The target was UPF0102 protein A3I58_02750 from unclassified Candidatus Peregrinibacteria, possibly a single domain of it.

Target sequence: MDKIKIGKIGESHAEQFLSSQSYEIIAKNFYCRYGEIDLIAVDFLNSRELVFVEVKTRTGDEFGEPEESVHYKKRQHILKTALHFMNISMKKAPRSWRVDVIAVKLDSQNRLKEIRHLKNIFNGN

Starting nanobody (VHH), numbered sequentially along the chain: QVQLQESGGGLVQAGGSLRLSCAASERVFRYNAAGWFRQAPGREREFLAQITASRGRTYYAESVKDRTTISRDNAKNTVYLEMNNLNADDTGIYFCAAGILGRFSNPDEYDYWGQGTQVTVSS

This is the structural model for those sequences.
């Protein structure tokens, strides 16, 4: 199983999770010249915010940076990509939007082991 | 420039059916929910129906849900409204709208609007 397939499995779990929490998925795998965003959704239940979602998928024994951390260059690419999405799909910027991380941990057989939703990871910056 | 254009309006007999189309000049319906509203003279715009972008879930105003269908064709950048069993209260200007945050009856949540198409129901 290559990393592309593992990433797609993780994204599918993240999408199902958000839907179960009353988010409306509006785009998947949005790409532009500035970068990519794994999921774009609206949090209709709580805040009615536009939410840009990075999905981090790990298999059981892998190590990586903490789920809430995003390297500075990756942050800038996410922000530019999010702004581009808003520019091409909306007449005006929304009052509120955020970036979230969904961390998906798979076992050694690529079955869902754990899922965490880290909201608003760029707050305070 | 995003432009939405409604078509299919006109004079309809009571008991008949309405079939409207809304064509977009850009791929706006790929990411935006699409909605239909109508406005009778002297009244506020009334929500009729919405279809979401990614999953195509549909939502309807209770007053029309048993006789109304919203659908879309992403390849044609077009959204459709069908409404059956029309009566005089269905007379008005019908508007197509699109928005990322558009949900249900709040027209302020929709970013793009068509010019509207007149529907007149005769007895």
């Amino acid at each position: 199983m290559d990393k592309i397939k593992i990433g797609k499995i993780g994204e599918s779990h993240a999408e199902q999770f958000l839907s179960s929490q009353s988010y409306e998925i509006i785009a998947k795998n949005f790409y532009c010249r500035y970068g990519e965003i794994d999921l774009i959704a609206v949090d209709f239940l709580n805040s009615r915010e536009l939410v840009f979602v990075e999905v981090k998928t790990r298999t059981g024994d892998e190590f990586g940076e903490p789920e809430e951390s995003v390297h500075y260059k990756k942050r800038q690419h996410i922000l530019k990509t999010a702004l581009h999405f808003m520019n091409i799909s909306m007449k005006k910027a929304p009052r509120s939007w955020r970036v979230d991380v969904i961390a998906v941990k798979l076992d050694s057989q690529n079955r869902l082991k754990e899922i965490r939703h880290l909201k608003n990871i760029f707050n305070g910056n | 420039q995003v432009q939405l254009q409604e078509s299919g309006g006109g004079l309809v007999q009571a008991g008949g059916s309405l079939r409207l189309s809304c064509a977009a000049s850009e791929r706006v319906f790929r990411y935006n929910a699409a909605g239909w509203f109508r406005q009778a003279p002297g009244r506020e715009r009334e929500f009729l129906a919405q279809i979401t972008a990614s999953r195509g879930r549909t939502y309807y105003a209770e007053s029309v849900k048993d006789r109304t269908t919203i659908s879309r064709d992403n390849a044609k950048n077009t959204v459709y409204l069908e409404m059956n069993n029309l009566n005089a209260d269905d007379t008005g200007i019908y508007f197509c709208a699109a928005g990322i945050l558009g949900r249900f009856s709040n027209p302020d949540e929709y970013d793009y609007w068509g010019q509207g198409t007149q529907v007149t129901v005769s007895s």

All structures, and all gains, losses and neutral effects reported here, were computed rather than measured.

## Candidate 1: S54Q+R55L+I100F

In the nanobody's CDR2, Ser54 lay against target Ile25 and Ile26, while Arg55 formed a salt bridge with target Glu15 and a hydrogen bond to Ser19. In CDR3, Ile100 touched target Phe85, Ser89 and Met90.

Predicted affinity for S54Q+R55L+I100F was severely compromised. No reliable pose emerged. Lost polar contacts or crowding by the larger glutamine and phenylalanine could have been responsible.

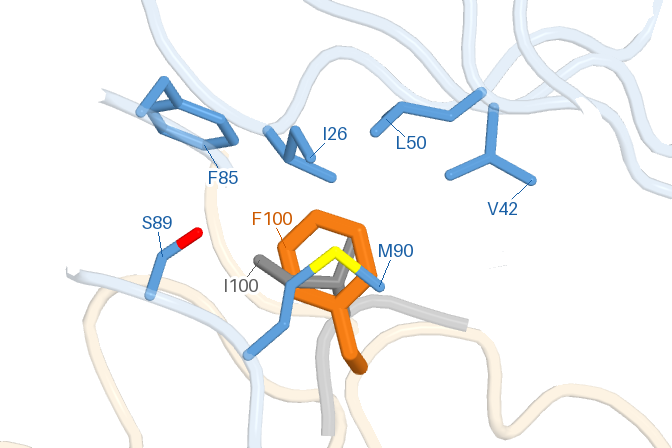
I100F near target Phe85, Ser89 and Met90, with the old side chain gray, the new one orange and target residues blue. Throughout, dashed lines are the polar contacts of just the one model drawn; only those that persist from model to model count as bonds in the text.

## Candidate 2: A53D

Ala53, in CDR2, had no lasting contact with the target.

The A53D variant's modelled grip was far looser than the parent's. Its placement was uncertain, but a carboxylate would plausibly sit poorly near the target's acidic Glu24 and hydrophobic Ile26.

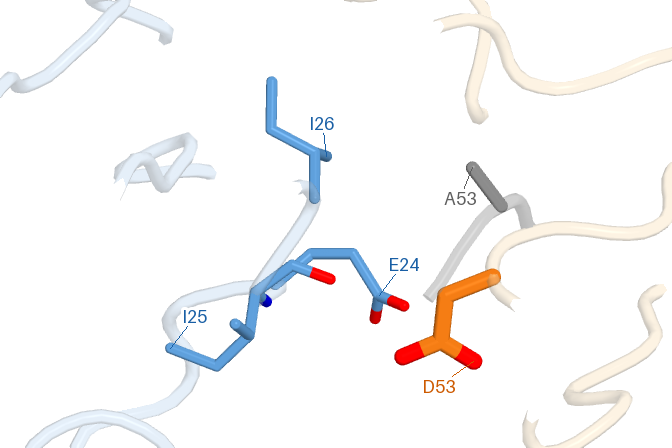
A53D, overlaid on the parent's pose, beside target Glu24, Ile25 and Ile26.

## Candidate 3: L101I+Y112D

Both mutations fell in CDR3. Leu101 rested on target Val42 and Met90, and its backbone hydrogen-bonded to target Arg48. Tyr112 covered target Met90 and Lys91.

With L101I+Y112D, the complex was predicted to be much more loosely bound. No dependable pose was found. Reshaping the leucine and replacing the ring with a small acid may each have cost packing around target Met90.

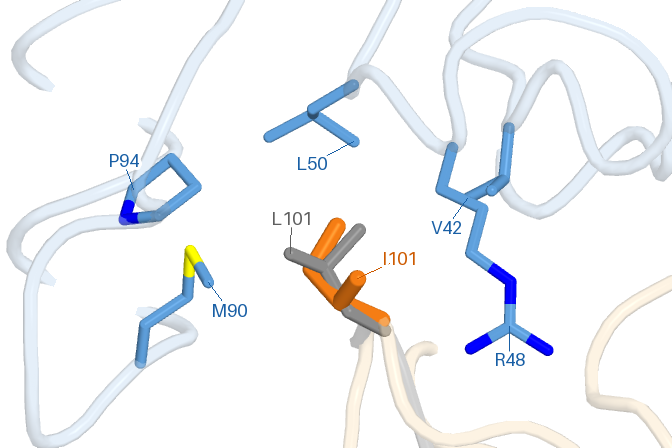
L101I among target Val42, Arg48, Leu50 and Met90.

## Candidate 4: R30K+G56S+R57V

Arg30 in CDR1 only grazed target Ile26. In CDR2, Gly56 had no stable contact and Arg57 formed a salt bridge with target Glu24.

In the R30K+G56S+R57V variant, the computed bond with the target was stronger, and it became the parent. None of the new residues held a contact, so the gain had no visible explanation, although the salt bridge was evidently dispensable.

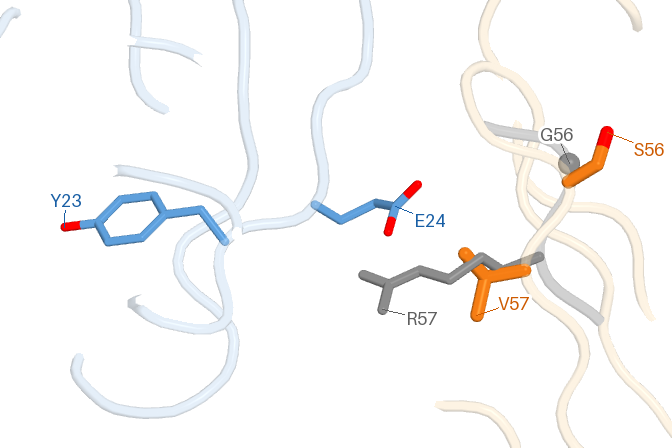
R57V and G56S near target Tyr23 and Glu24.

## Candidate 5: R55G+D111F

In this parent, Arg55 leaned on target Ile25. Asp111 in CDR3 lay against target Lys91 and shared a backbone hydrogen bond with it.

Expected affinity for R55G+D111F fell sharply. The variant had no credible pose. Glycine may have loosened CDR2, and phenylalanine removed a negative charge beside the target's lysine, but these effects could not be separated.

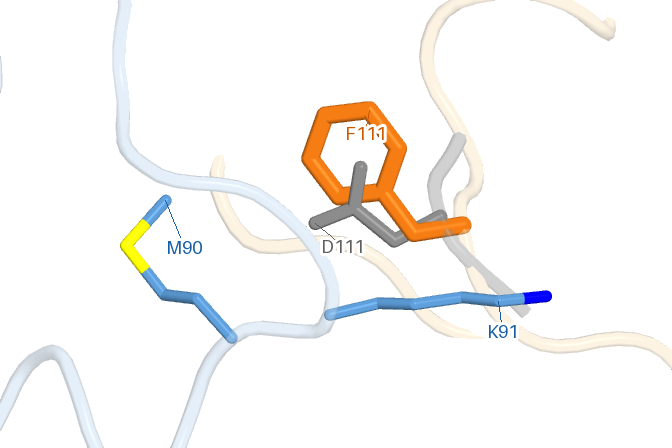
D111F beside target Met90 and Lys91.

## Candidate 6: L101I

This time Leu101 was changed alone. It had contacted target Val42 and Met90, with its backbone bonded to Arg48.

The L101I variant's predicted grip was looser than before. Ile101 kept the hydrophobic contacts but lost the backbone hydrogen bond. Isoleucine branches closer to the main chain than leucine, which may have pushed the loop out of bonding position.

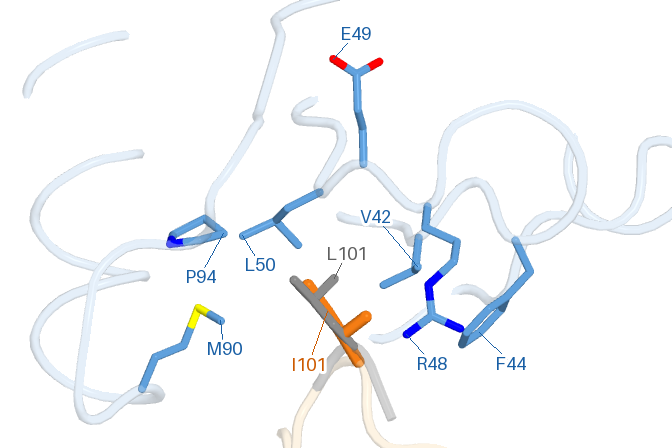
L101I surrounded by target Val42, Arg48, Leu50 and Met90.

## Candidate 7: I100R

The nanobody's Ile100 sat against target Phe85, Ser89 and Met90.

With I100R, the modelled complex seemed far more loosely bound. No pose could be trusted. A long, charged side chain probably suited this largely nonpolar patch poorly, especially with target Lys91 nearby.

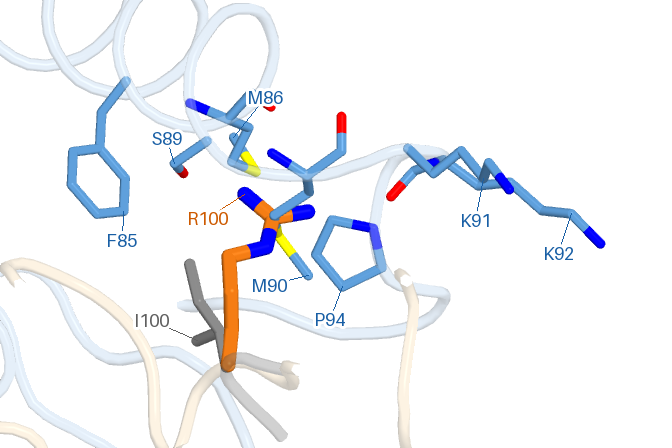
I100R, overlaid on the parent's pose, near target Phe85, Ser89, Met90 and Lys91.

## Candidate 8: Y31L+N32L+L101I

In CDR1, Tyr31 touched target Ala27, Phe30, Phe85 and Ser89, and Asn32 hydrogen-bonded to the backbone of that serine. Leu101 held target Val42, Met90 and Arg48.

In the Y31L+N32L+L101I variant, binding was predicted to be much weaker than in the parent. The pose was unresolved. L101I had already been unfavorable alone, and losing the aromatic ring and the hydrogen-bonding amide likely added to the cost.

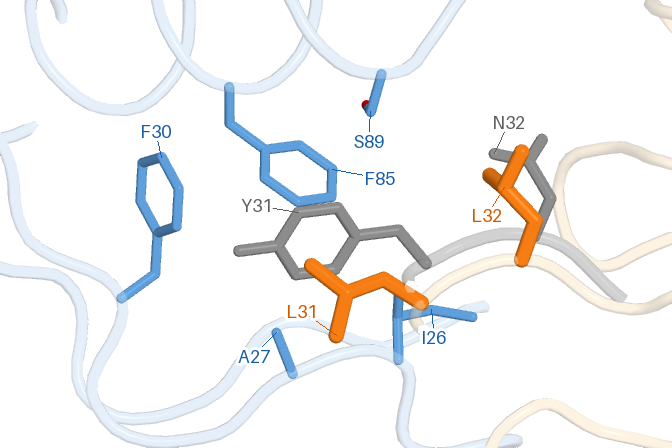
Y31L and N32L, overlaid on the parent's pose, near target Phe30, Phe85 and Ser89.

## Candidate 9: G102Y

Gly102, in CDR3, just brushed target Phe44.

Computed affinity for G102Y was essentially unaltered, and the parent was kept. Tyr102 lay on target Phe44 and hydrogen-bonded to Glu24, while the nanobody's Arg55 lost its contact with target Ile25. The gains and the loss may have cancelled.

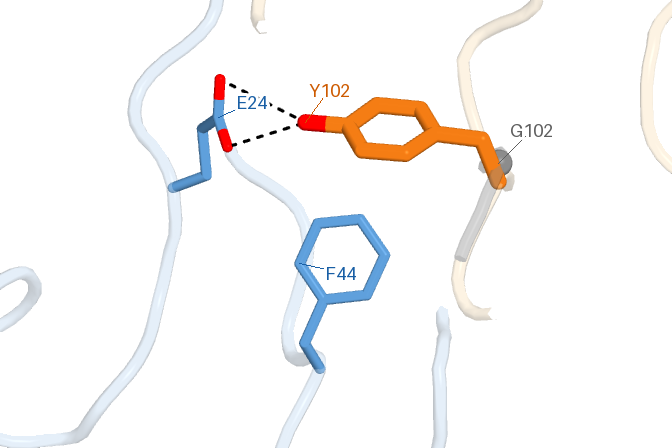
G102Y with target Glu24 and Phe44.

## Candidate 10: L101F+D111Y

Leu101 packed against target Val42 and Met90 and bonded to Arg48 through its backbone. Asp111 contacted target Lys91, also with a backbone hydrogen bond.

The L101F+D111Y variant's expected grip was much looser than before. It settled into no convincing pose. Phenylalanine may have overfilled the leucine's site, or the missing acid beside target Lys91 may have mattered.

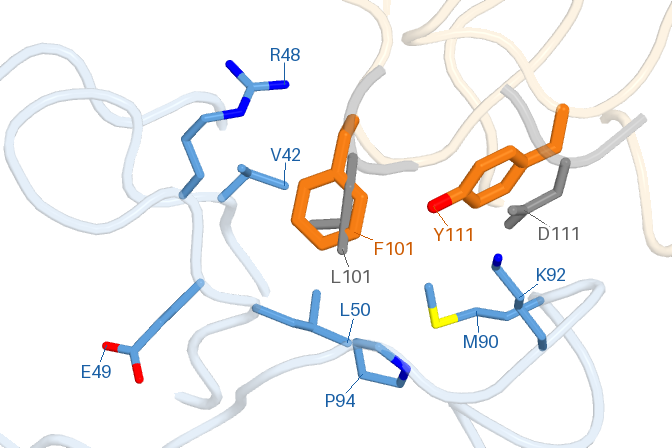
L101F and D111Y near target Val42, Arg48, Leu50 and Met90.

## Candidate 11: N32Q

Asn32 in CDR1 hydrogen-bonded to the backbone of target Ser89.

With N32Q, the complex was predicted to be more tightly bound, and this candidate became the parent. Gln32 preserved the hydrogen bond. The nanobody's Val28 now reached target Ile88 and its Ala53 reached Ile26, while Tyr31 left target Ser89 and Arg55 left Ile25. The longer amide probably let the loops settle differently without giving up the bond.

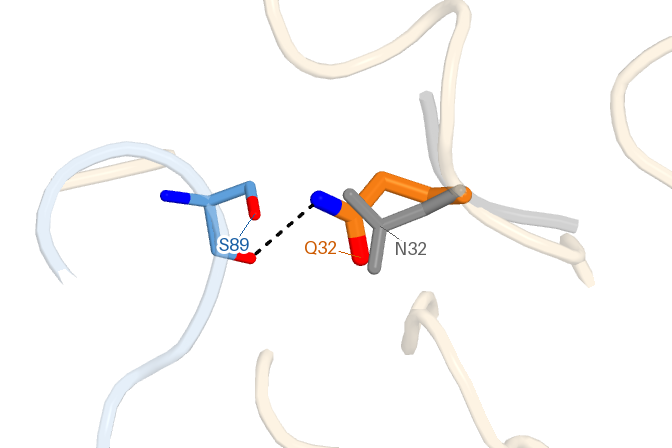
N32Q beside target Ser89.

## Candidate 12: Y31W

The ring of Tyr31 in CDR1 rested on target Ala27, Phe30 and Phe85.

In the Y31W variant, the modelled bond with the target was far weaker. There was no reliable pose. Since tryptophan is also aromatic, its extra bulk or the missing hydroxyl was the likelier problem.

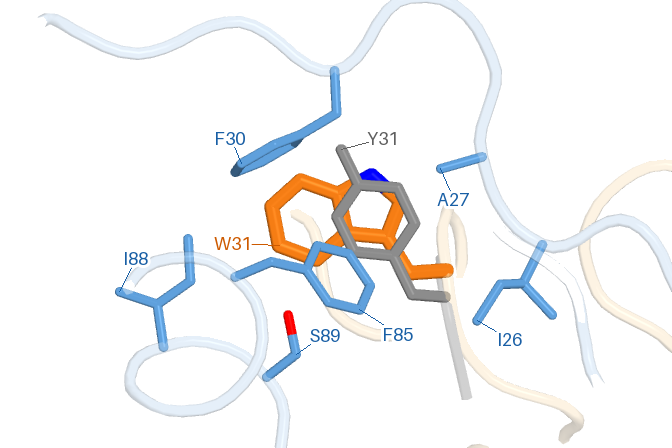
Y31W near target Ala27, Phe30 and Phe85.

## Candidate 13: A53I+D111M

Ala53 now touched target Ile26, and Asp111 lay against target Lys91.

Predicted affinity for A53I+D111M was heavily compromised. The variant could not be placed with confidence. Isoleucine, like aspartate earlier, may have been too large at position 53. Removing the acid at 111 could also have contributed.

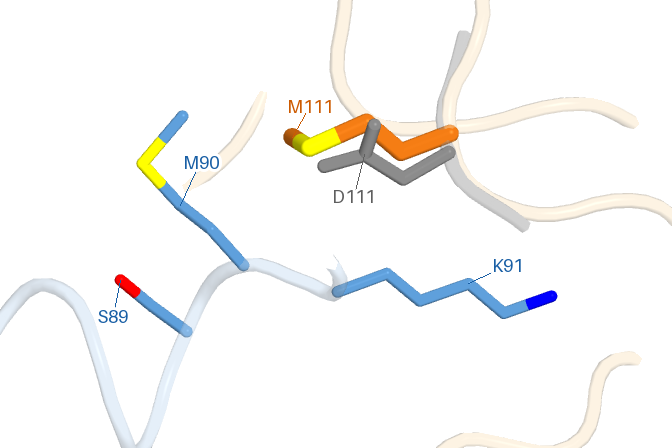
D111M, overlaid on the parent's pose, near target Ser89, Met90 and Lys91.

## Candidate 14: V28T+G102Y

Val28 in CDR1 touched target Ile88 and Ser89. Gly102 had no persistent contact in this parent.

The V28T+G102Y variant's computed grip was tighter than before, and both mutations were carried forward. Thr28, similar in shape to valine but more polar, stayed on target Ile88. Tyr102 covered target Phe44 and made a backbone hydrogen bond to Arg48, which may have steadied CDR3. G102Y had been neutral in an earlier parent, so neither mutation could be credited alone.

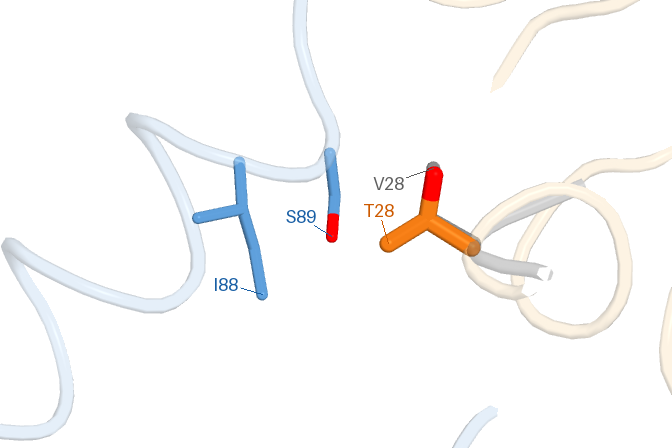
V28T next to target Ile88 and Ser89.

## Candidate 15: T28V+E109W

Thr28 rested on target Ile88, and Glu109 in CDR3 formed a salt bridge with target Arg48.

With T28V+E109W, the complex was expected to be far more loosely bound. No dependable pose remained. Valine at 28 had been compatible with earlier poses, so exchanging the charge pair for a bulky ring was the likelier cause, though it was not tested alone.

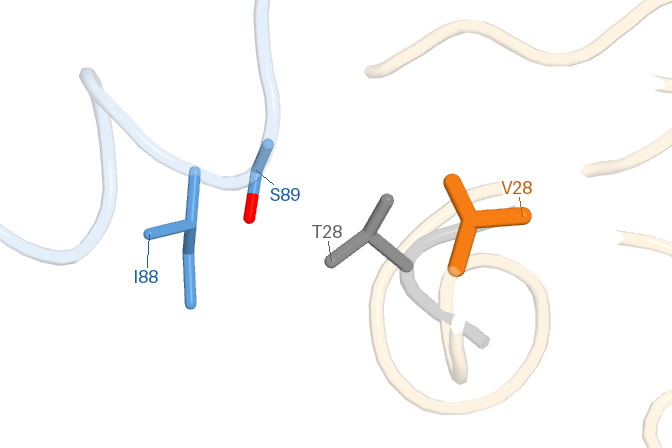
T28V beside target Ile88 and Ser89.

## Candidate 16: T28V+L101I+F104L

Thr28 contacted target Ile88. Leu101 sat among target Val42, Leu50 and Met90, with its backbone bonded to Arg48. Phe104 in CDR3 made no steady contact.

In the T28V+L101I+F104L variant, predicted binding was much weaker than in the parent. Neither Val28 nor Leu104 held the target, Ile101 only skimmed target Val42, and Glu109 lost its salt bridge to target Arg48. This suggested a displaced CDR3, consistent with the earlier effect of L101I alone.

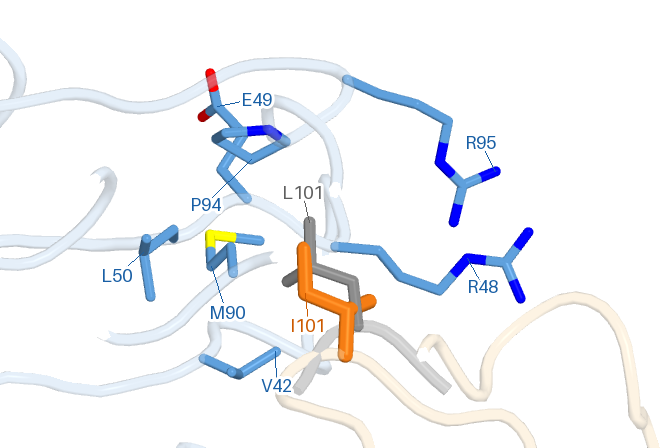
L101I near target Val42, Arg48, Leu50 and Met90.

## Candidate 17: F104L

Phe104, which had no lasting contact with the target, was changed by itself.

Modelled affinity for F104L was improved, and the mutation was kept. Leu104 did not engage the target either, so contacts did not explain the gain, and an effect on CDR3's shape was only a possibility. The result pointed to the other mutations as the source of the previous candidate's loss.

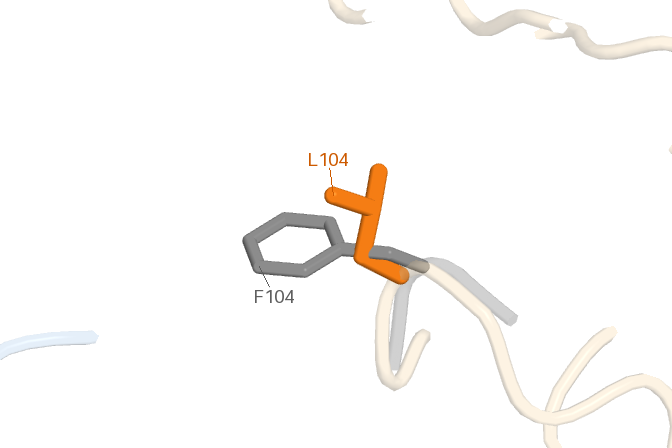
F104L, with no target residue close enough to be drawn.

## What the predictions favored

The best design was candidate 17, carrying V28T+R30K+N32Q+G56S+R57V+G102Y+F104L. It had a confidently modelled interface and was predicted to bind far better than the starting nanobody.

Final sequence: QVQLQESGGGLVQAGGSLRLSCAASERTFKYQAAGWFRQAPGREREFLAQITASRSVTYYAESVKDRTTISRDNAKNTVYLEMNNLNADDTGIYFCAAGILYRLSNPDEYDYWGQGTQVTVSS

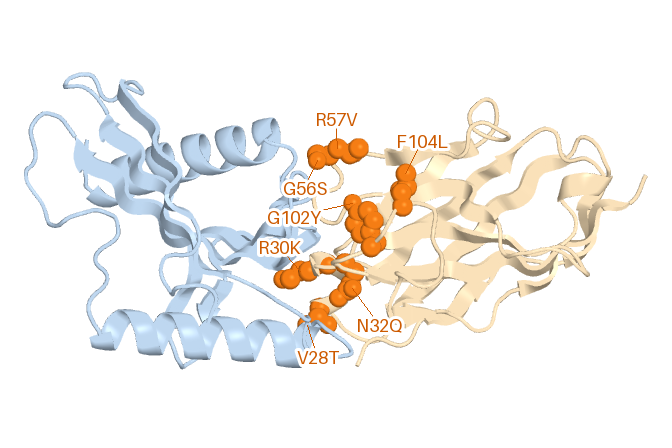
The final complex, with the target pale blue, the nanobody pale orange and side chains that differ from the start as orange spheres.

The predictions favored a closely fitted hydrophobic center. The nanobody's Tyr31 lay on target Ala27, Phe30 and Phe85, its Ile100 on target Ile26, Phe85 and Ser89, and its Leu101 on target Val42, Leu50 and Met90. Around these, the models favored glutamine at 32 to bond with the backbone of target Ser89, and a small alanine at 53 against target Ile26. Thr28 on target Ile88 and Tyr102 on target Phe44 and Glu24 helped as a pair.

The target's basic residues were met by acids and backbone hydrogen bonds. Target Arg48 paired with the nanobody's Glu109 and the backbone of its Leu101, while target Lys91 was held by Asp111 and Tyr112. Every candidate that replaced either acid was predicted to bind far worse, though always alongside another mutation. The salt bridge from the nanobody's Arg57 was expendable, and leucine was preferred to phenylalanine at the noncontacting position 104.

The clearest things to avoid, each unfavorable alone in the predictions, were the larger tryptophan at 31, the charged aspartate at 53 and arginine at 100, and even the modest swap to isoleucine at 101.